The site on this PilZ domain-containing protein from Myxococcota posed a problem of mixed chemistry. Its strands exposed aliphatic side chains among small polar ones, with acidic residues nearby, so a binder had to cover the nonpolar surface without stranding polar groups away from water. The binder was a nanobody (VHH). All structures and binding effects described here were computed, and none was measured.

Target sequence: MTDARFHPRLRIHAHADIIGSEVVLARPLDDLSLGGCKFVGPAWEEAGQQVALVLSFPALSASLPLTGMVVRGGDEDMAIRFVHITDEQKGALRKHILDSQEAAGA

Starting nanobody: QVQLVESGGGMVQPGGSLRLSCAASGFTFSSAVMMWVRRAPGKGPEWVSTISQDESVTNYADSVKGRFTISRDNAKNTLYLQMNSLKPEDTALYYCAAKINVEEPYHWGQGTQVTVSS

A model of the two together, with the target as the first chain:
């Protein structure tokens, strides 16, 4: 039985450029964490496809390059796991997520 | 006007090396994320490597990791790609691309041809 209580979820205004077998620009993110991101809609890359990502945080005027791997996706979403992430990238990602949440909360 | 001009391509035998350059002008080079993307004959684009503004982050496609090195000289507004241990599958048109800020589309050069064959 799913919990009927609603828990508000803070959304980060971020989008990604994804470069794999296709070049897709400025795709809005459905979800973003330190481990990966997700996009709404049918997957356009095969699971296992390595992609370049450039995450953009418009409220911060900041961009962050990352590498990802497409995790199995379907007709409703496509998920990407970040791979080969360095401590510097993780720190920058954490800072950008927090700063974007503060900008949205103001 | 933003310009990206690639050079250093050519023909080389398998196992050889080439160094590509991308001369940039018309924007603050040090504020841009830079990357190399290649397009082999009859194929779509394939990302090769990305470098952050201050060089603190470099990323490579698995197909080139250990063989290619991206670098930049912000004082000379130039991006580089050192390509070692070249293989026939590295044959492609290599493009320099710049993400100058979050709201602009990427700027692309015209590409430089790399051909690896015996």
């Amino acid at each position: 039985m799913t919990d009927a209580r609603f828990h508000p979820r803070l959304r980060i205004h971020a989008h990604a450029d994804i470069i794999g077998s296709e070049v897709v620009l400025a795709r809005p993110l459905d979800d973003l964490s330190l481990g990966g991101c997700k996009f709404v809609g049918p997957a356009w890359e095969e699971a296992g496809q390595q992609v370049a990502l450039v995450l953009s945080f418009p409220a911060l005027s900041a961009s962050l390059p990352l590498t990802g791997m497409v995790v199995r996706g379907g007709d409703e979403d496509m998920a990407i796991r970040f791979v080969h992430i360095t401590d510097e990238q993780k720190g920058a990602l954490r800072k950008h997520i927090l700063d974007s949440q503060e900008a949205a909360g103001a | 006007q933003v310009q990206l001009v690639e050079s250093g391509g050519g023909m080389v035998q398998p196992g050889g090396s080439l160094r590509l350059s991308c001369a940039a002008s018309g924007f603050t080079f040090s504020s841009a994320v830079m990357m190399w993307v290649r397009r082999a004959p009859g194929k779509g684009p394939e990302w090769v490597s990305t470098i952050s503004q201050d060089e603190s982050v470099t990323n490579y496609a698995d197909s080139v990791k250990g063989r290619f090195t991206i670098s930049r000289d912000n004082a000379k507004n130039t991006l580089y790609l050192q390509m070692n241990s070249l293989k026939p599958e590295d044959t492609a048109l290599y493009y320099c691309a710049a993400k100058i800020n979050v709201e602009e589309p990427y700027h692309w050069g015209q590409g430089t041809q790399v051909t690896v064959s015996s």

Numbering is sequential along each chain, not by an antibody scheme. At the start, nanobody framework residue Trp47 lay against target Ile19, Ala52 and Thr67, CDR2 met target Pro65 and Gln89, and CDR3 reached target Asp17. Each round edited the running best nanobody.

In the presence of Ser52 to Arg and Gln53 to Leu, predicted binding in round 1 was greatly diminished. The original CDR2 residues had only grazed target Pro65 and Ser63, respectively. The variant could not be placed reliably, and the effects of the edits could not be separated.

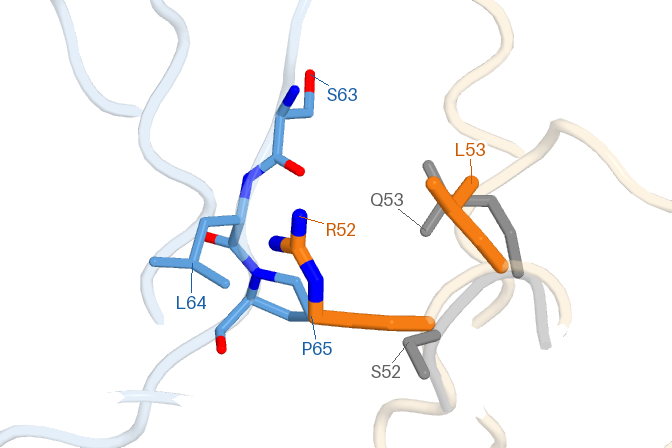
Ser52 to Arg and Gln53 to Leu overlaid on the earlier pose, with old side chains gray, new ones orange, and target Ser63, Leu64 and Pro65 blue. The close-ups each come from a single predicted structure, whose polar contacts are dashed; the text counts only contacts that most of the models share.

In round 2, Val57 to Ile and Tyr106 to Gln were predicted to tighten binding, and both were carried forward. Ile57 in CDR2 still rested on target Pro65 and Gln89, while Gln106 in CDR3 preserved the hydrogen bond to target Asp17 and the contact with Leu25. Binder Ser56 gained a hydrogen bond to target Glu88, and binder Asp62 stopped bonding to target Gln50. Neither edit could be credited from this round alone.

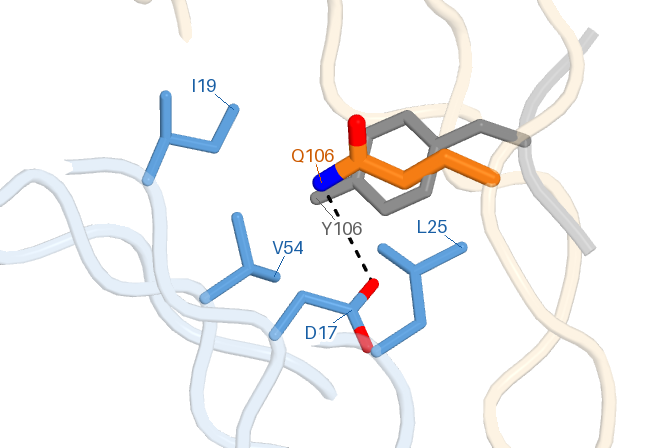
Tyr106 to Gln near target Asp17, Ile19, Leu25 and Val54.

After Ser56 to His in round 3, the modelled interface was about as stable as before, and the edit was not kept. This CDR2 position lost its hydrogen bond to target Glu88, suggesting that the bond contributed little.

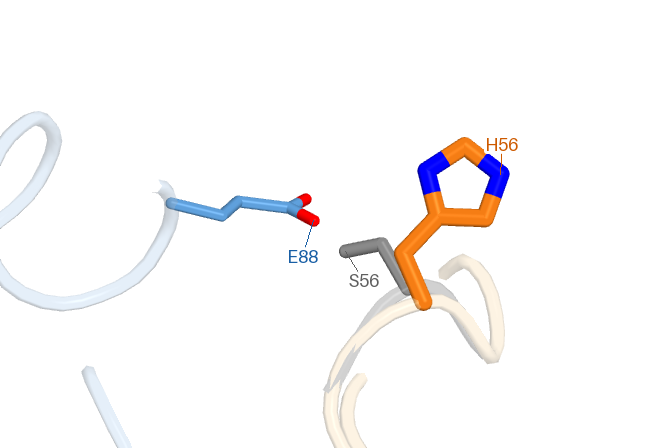
Binder Ser56 to His beside target Glu88.

In round 4, Met35 to Phe rendered the nanobody less adherent in the model. The CDR1 ring touched target Val54 as well as Ile19, but binder Trp108 lost contact with Ile19. Flexible methionine may have fitted this nonpolar patch better than a rigid ring.

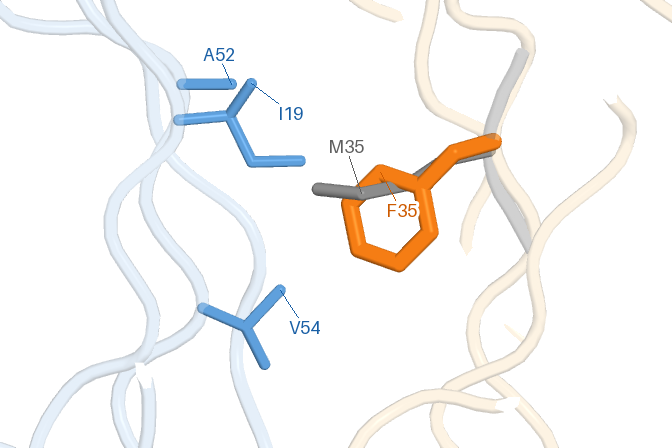
Met35 to Phe near target Ile19, Ala52 and Val54.

With Asn59 to Ser in round 5, the predicted grip tightened, giving a new running best. This CDR2 position gave up a hydrogen bond to target Gln89 and only brushed Thr67, while binder Asp54 approached the like-charged target Glu88. These contacts did not explain the gain.

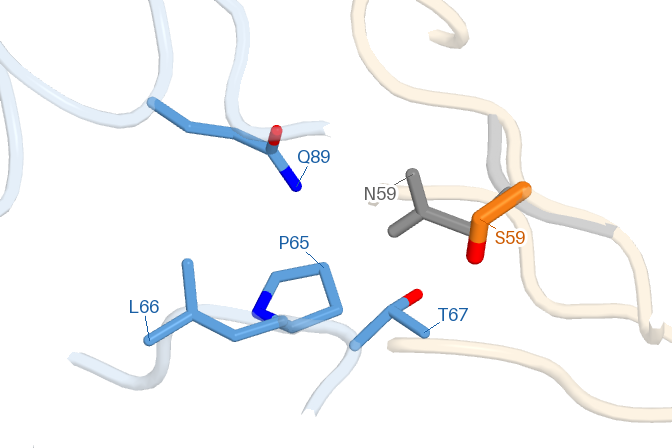
Asn59 to Ser near target Pro65, Thr67 and Gln89.

With binder edits Ser52 to Val, Ser56 to Asn and Val102 to Thr in round 6, computed binding fell sharply. No dependable pose emerged. Val102 in CDR3 had nestled against target Ser56, Pro58, Ser61 and Ala62, where burying a hydroxyl may have been costly, although either CDR2 edit could also have been responsible.

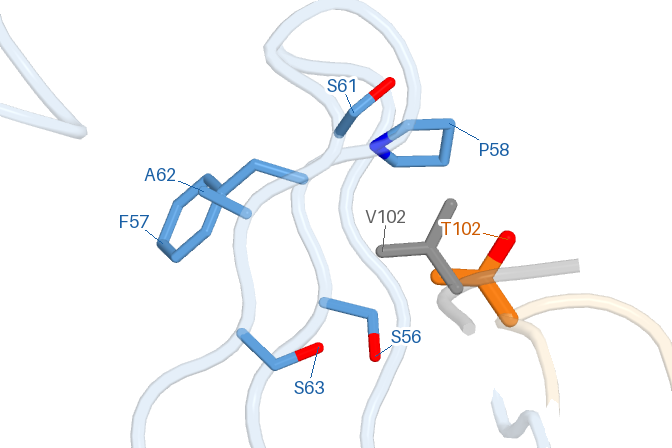
Val102 to Thr near target Ser56, Pro58, Ser61 and Ala62.

In round 7, Glu104 to Arg was predicted to leave the nanobody less tightly bound. Neither side chain at this CDR3 position touched the target consistently, so direct contacts offered no explanation.

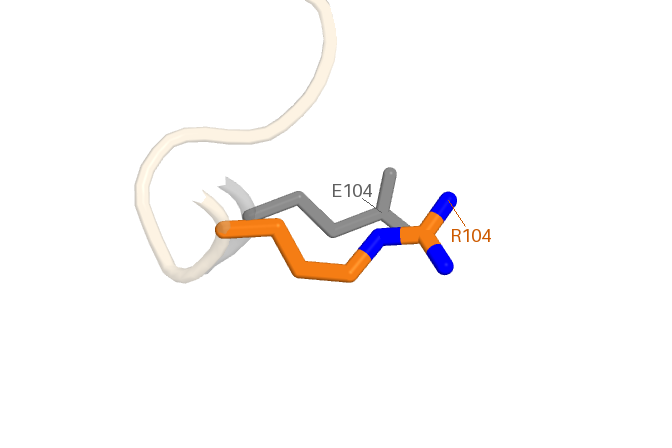
Glu104 to Arg, with no target residue close enough to draw.

After Val33 to Tyr, Val102 to His and Gln106 to Lys in round 8, the modelled complex was far less stable and had no reliable pose. Val33 in CDR1 had contacted target Val54 and Pro65, and Gln106 had bonded to target Asp17. Rings in place of both valines may have crowded the interface, but no edit was isolated.

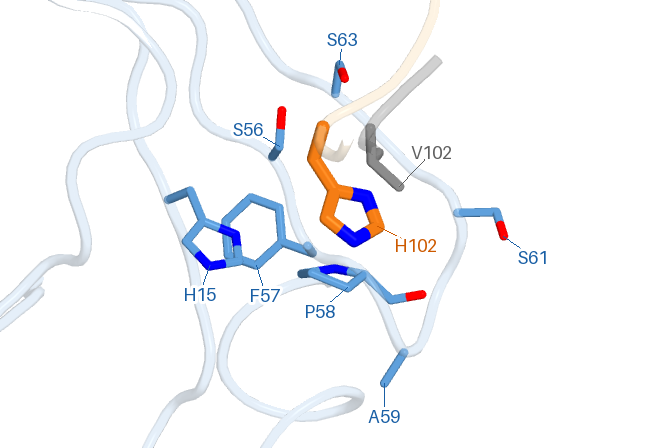
Val102 to His overlaid on the earlier pose, near target His15, Ser56, Pro58 and Ser61.

In round 9, Ile57 to Val made the nanobody far less adherent in the model. The shorter side chain still reached target Gln89 but no longer Pro65. The extra methylene of isoleucine therefore seemed important, and it may also have contributed in round 2.

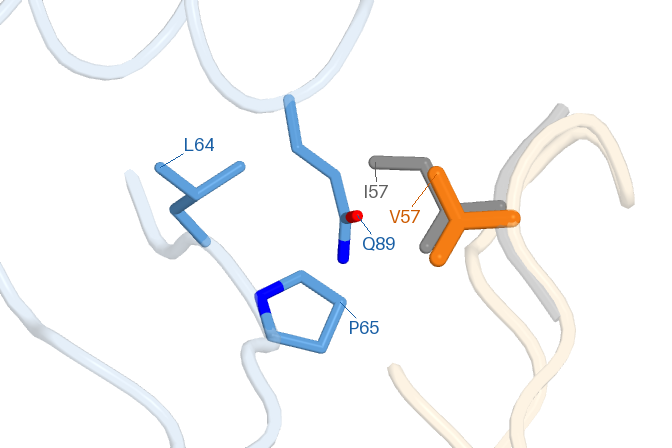
Ile57 to Val near target Leu64, Pro65 and Gln89.

With Glu55 to Gly and Glu104 to Arg in round 10, the predicted grip loosened greatly. Neither position made lasting target contact before or after. The loss exceeded that from Arg104 alone, perhaps because glycine made CDR2 more flexible.

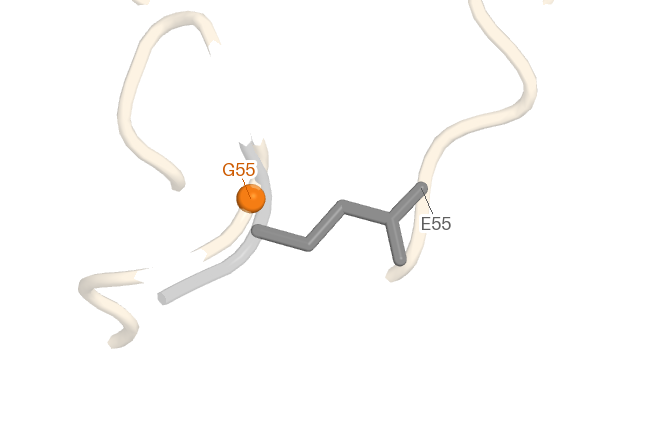
Glu55 to Gly, with no target residue close enough to draw.

In the presence of Ile57 to Tyr, computed binding in round 11 was diminished. Tyrosine kept the contacts with target Pro65 and Gln89, reached Leu66 and hydrogen-bonded to Thr67. However, binder Thr50 left target Pro65 and binder Trp108 left target Ile19, so accommodating the ring may have cost more than it returned.

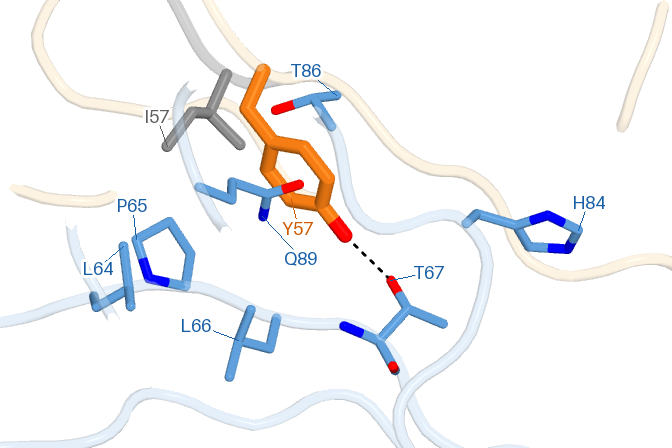
Ile57 to Tyr near target Pro65, Leu66, Thr67 and Gln89.

In round 12, Met35 to Ser, Lys99 to Trp and Val102 to Ser were predicted to weaken binding severely, leaving the pose uncertain. Lys99 in CDR3 had formed a salt bridge with target Asp17, and Met35 had covered target Ile19 and Val54. Losing both charge pairing and nonpolar packing was a plausible cause.

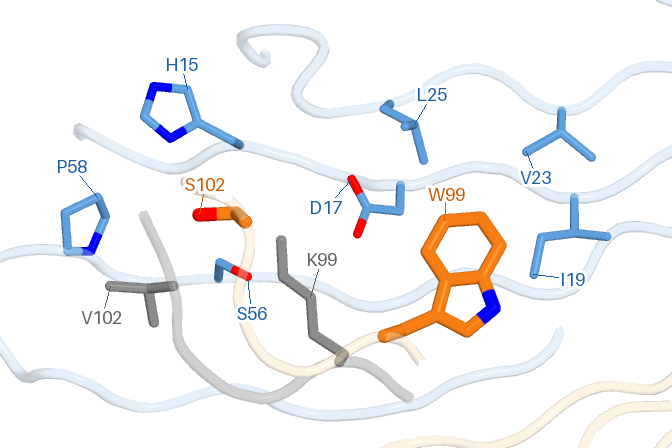
Val102 to Ser and Lys99 to Trp near target Asp17, Ile19, Ser56 and Pro58.

After Gln53 to Leu alone in round 13, the modelled interface was far less stable, with no trustworthy pose. This edit could thus have accounted for round 1. The glancing contact of glutamine with target Ser63 did not explain so large an effect.

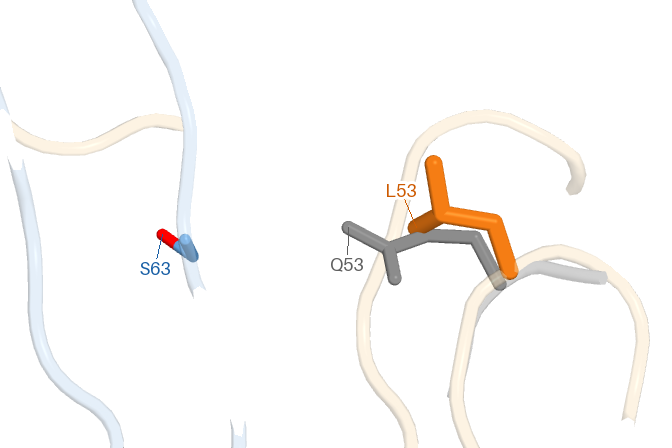
Gln53 to Leu beside target Ser63.

In round 14, Lys99 to Tyr and Val102 to Ser rendered the nanobody far less adherent in the model, and its placement was unresolved. Tyrosine could not form the salt bridge to target Asp17, and serine offered less nonpolar surface to target Pro58. Either could have mattered.

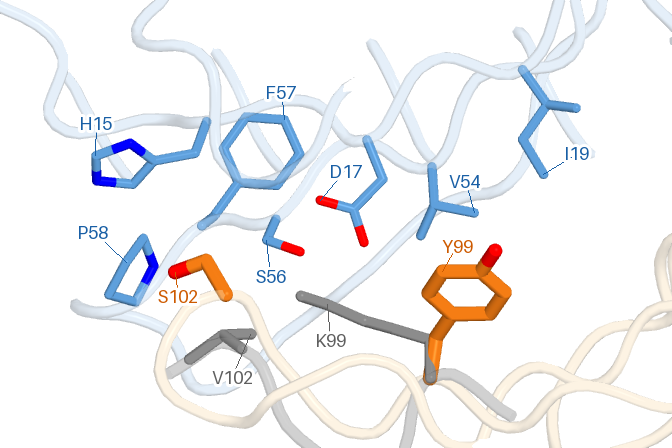
Lys99 to Tyr and Val102 to Ser near target Asp17, Val54, Ser56 and Pro58.

With Glu55 to Gly, Glu104 to Arg and Pro105 to Ser in round 15, the predicted grip tightened, and all three were carried forward. Gly55 stayed clear of the target, and Ser105 only grazed target Leu25, where proline had rested. Arg104 now lay against target Ala26 and hydrogen-bonded to its backbone, while binder Gln53 bonded to the backbone of target Ser63. Only Ser105 distinguished this variant from round 10, so removing proline may have freed CDR3 to bring the arginine into reach.

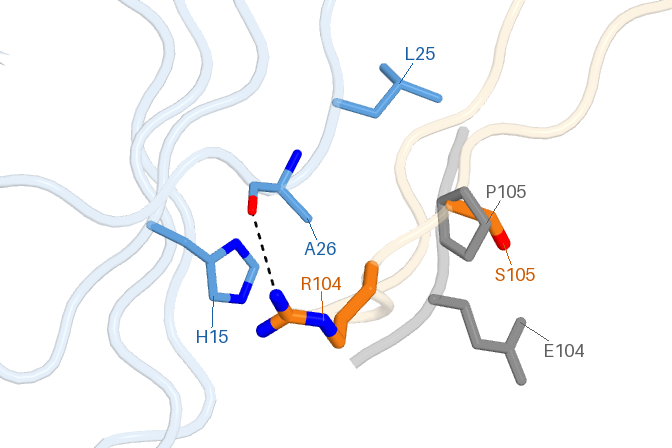
Glu104 to Arg and Pro105 to Ser near target His15, Leu25 and Ala26.

In the presence of Thr58 to Leu and Lys99 to Asp, computed binding in round 16 dropped steeply. Position 58 in CDR2 had no persistent target contact in either form, whereas Asp99 replaced the salt bridge with a negative charge beside target Asp17. Repulsion was the likelier cause, though it was not isolated.

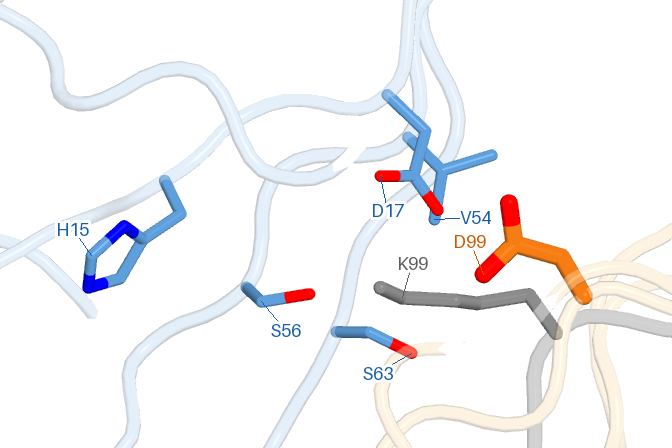
Lys99 to Asp near target His15, Asp17 and Val54.

In round 17, Lys99 to Phe was predicted to leave binding weaker. The ring lay against target Asp17, Ile19 and Val54, but the added packing apparently did not repay the lost salt bridge. Binder Asn101 also lost its backbone hydrogen bond to target Ser63.

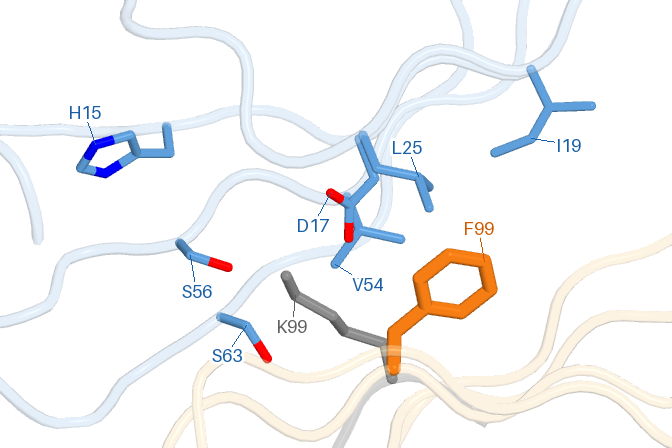
Lys99 to Phe near target Asp17, Ile19 and Val54.

After Ile57 to Lys in round 18, the modelled complex was far less stable and lacked a credible pose. Isoleucine had leaned on target Glu88 and Gln89. Despite the nearby acid, the position seemed to need branched nonpolar bulk more than an opposite charge.

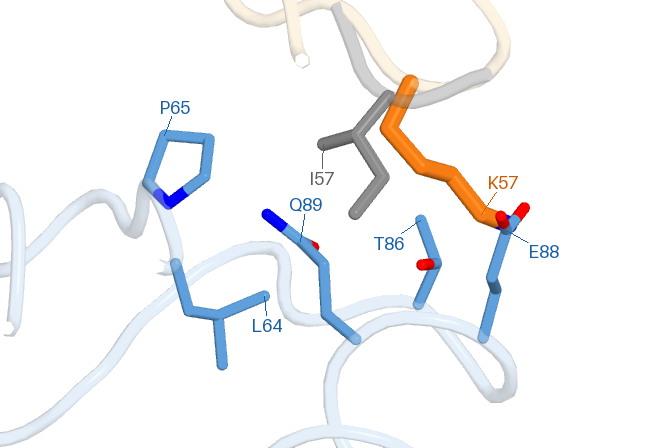
Ile57 to Lys overlaid on the earlier pose, near target Pro65, Glu88 and Gln89.

The overall best was the round 15 design, which carried Gly55, Ile57, Ser59, Arg104, Ser105 and Gln106. Its interface was confidently modelled, and its predicted binding was far better than that of the start.

Final nanobody: QVQLVESGGGMVQPGGSLRLSCAASGFTFSSAVMMWVRRAPGKGPEWVSTISQDGSITSYADSVKGRFTISRDNAKNTLYLQMNSLKPEDTALYYCAAKINVERSQHWGQGTQVTVSS

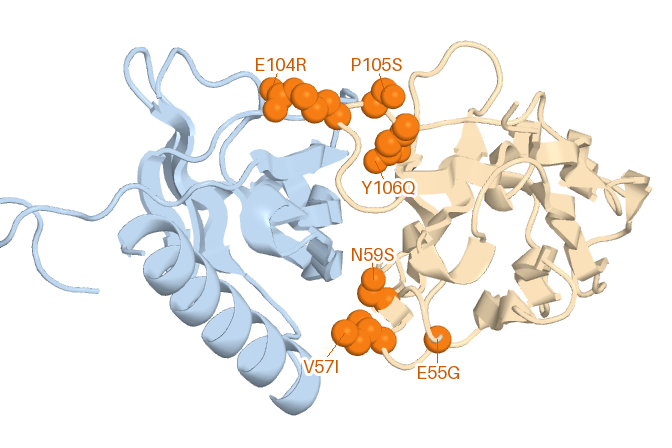
The final complex, with the target pale blue, the binder pale orange, and side chains that differ from the start as orange spheres.

The predictions favored a nonpolar center with specific polar partners around it. Binder Val33, Met35, Trp47 and Thr50 covered target Ile19, Ala52, Val54 and Pro65, and binder Val102 met target Pro58, although that valine was never edited alone. Single edits supported flexible methionine at binder position 35, polar glutamine at 53, isoleucine at 57, small serine at 59, and lysine at 99 opposite target Asp17, which binder Gln106 also engaged. Arginine at 104 was favored only in the variant with serine at 105. The predictions argued against aromatic rings at 35, 57 and 99, leucine at 53, valine or lysine at 57, and probably a negative charge facing target Asp17.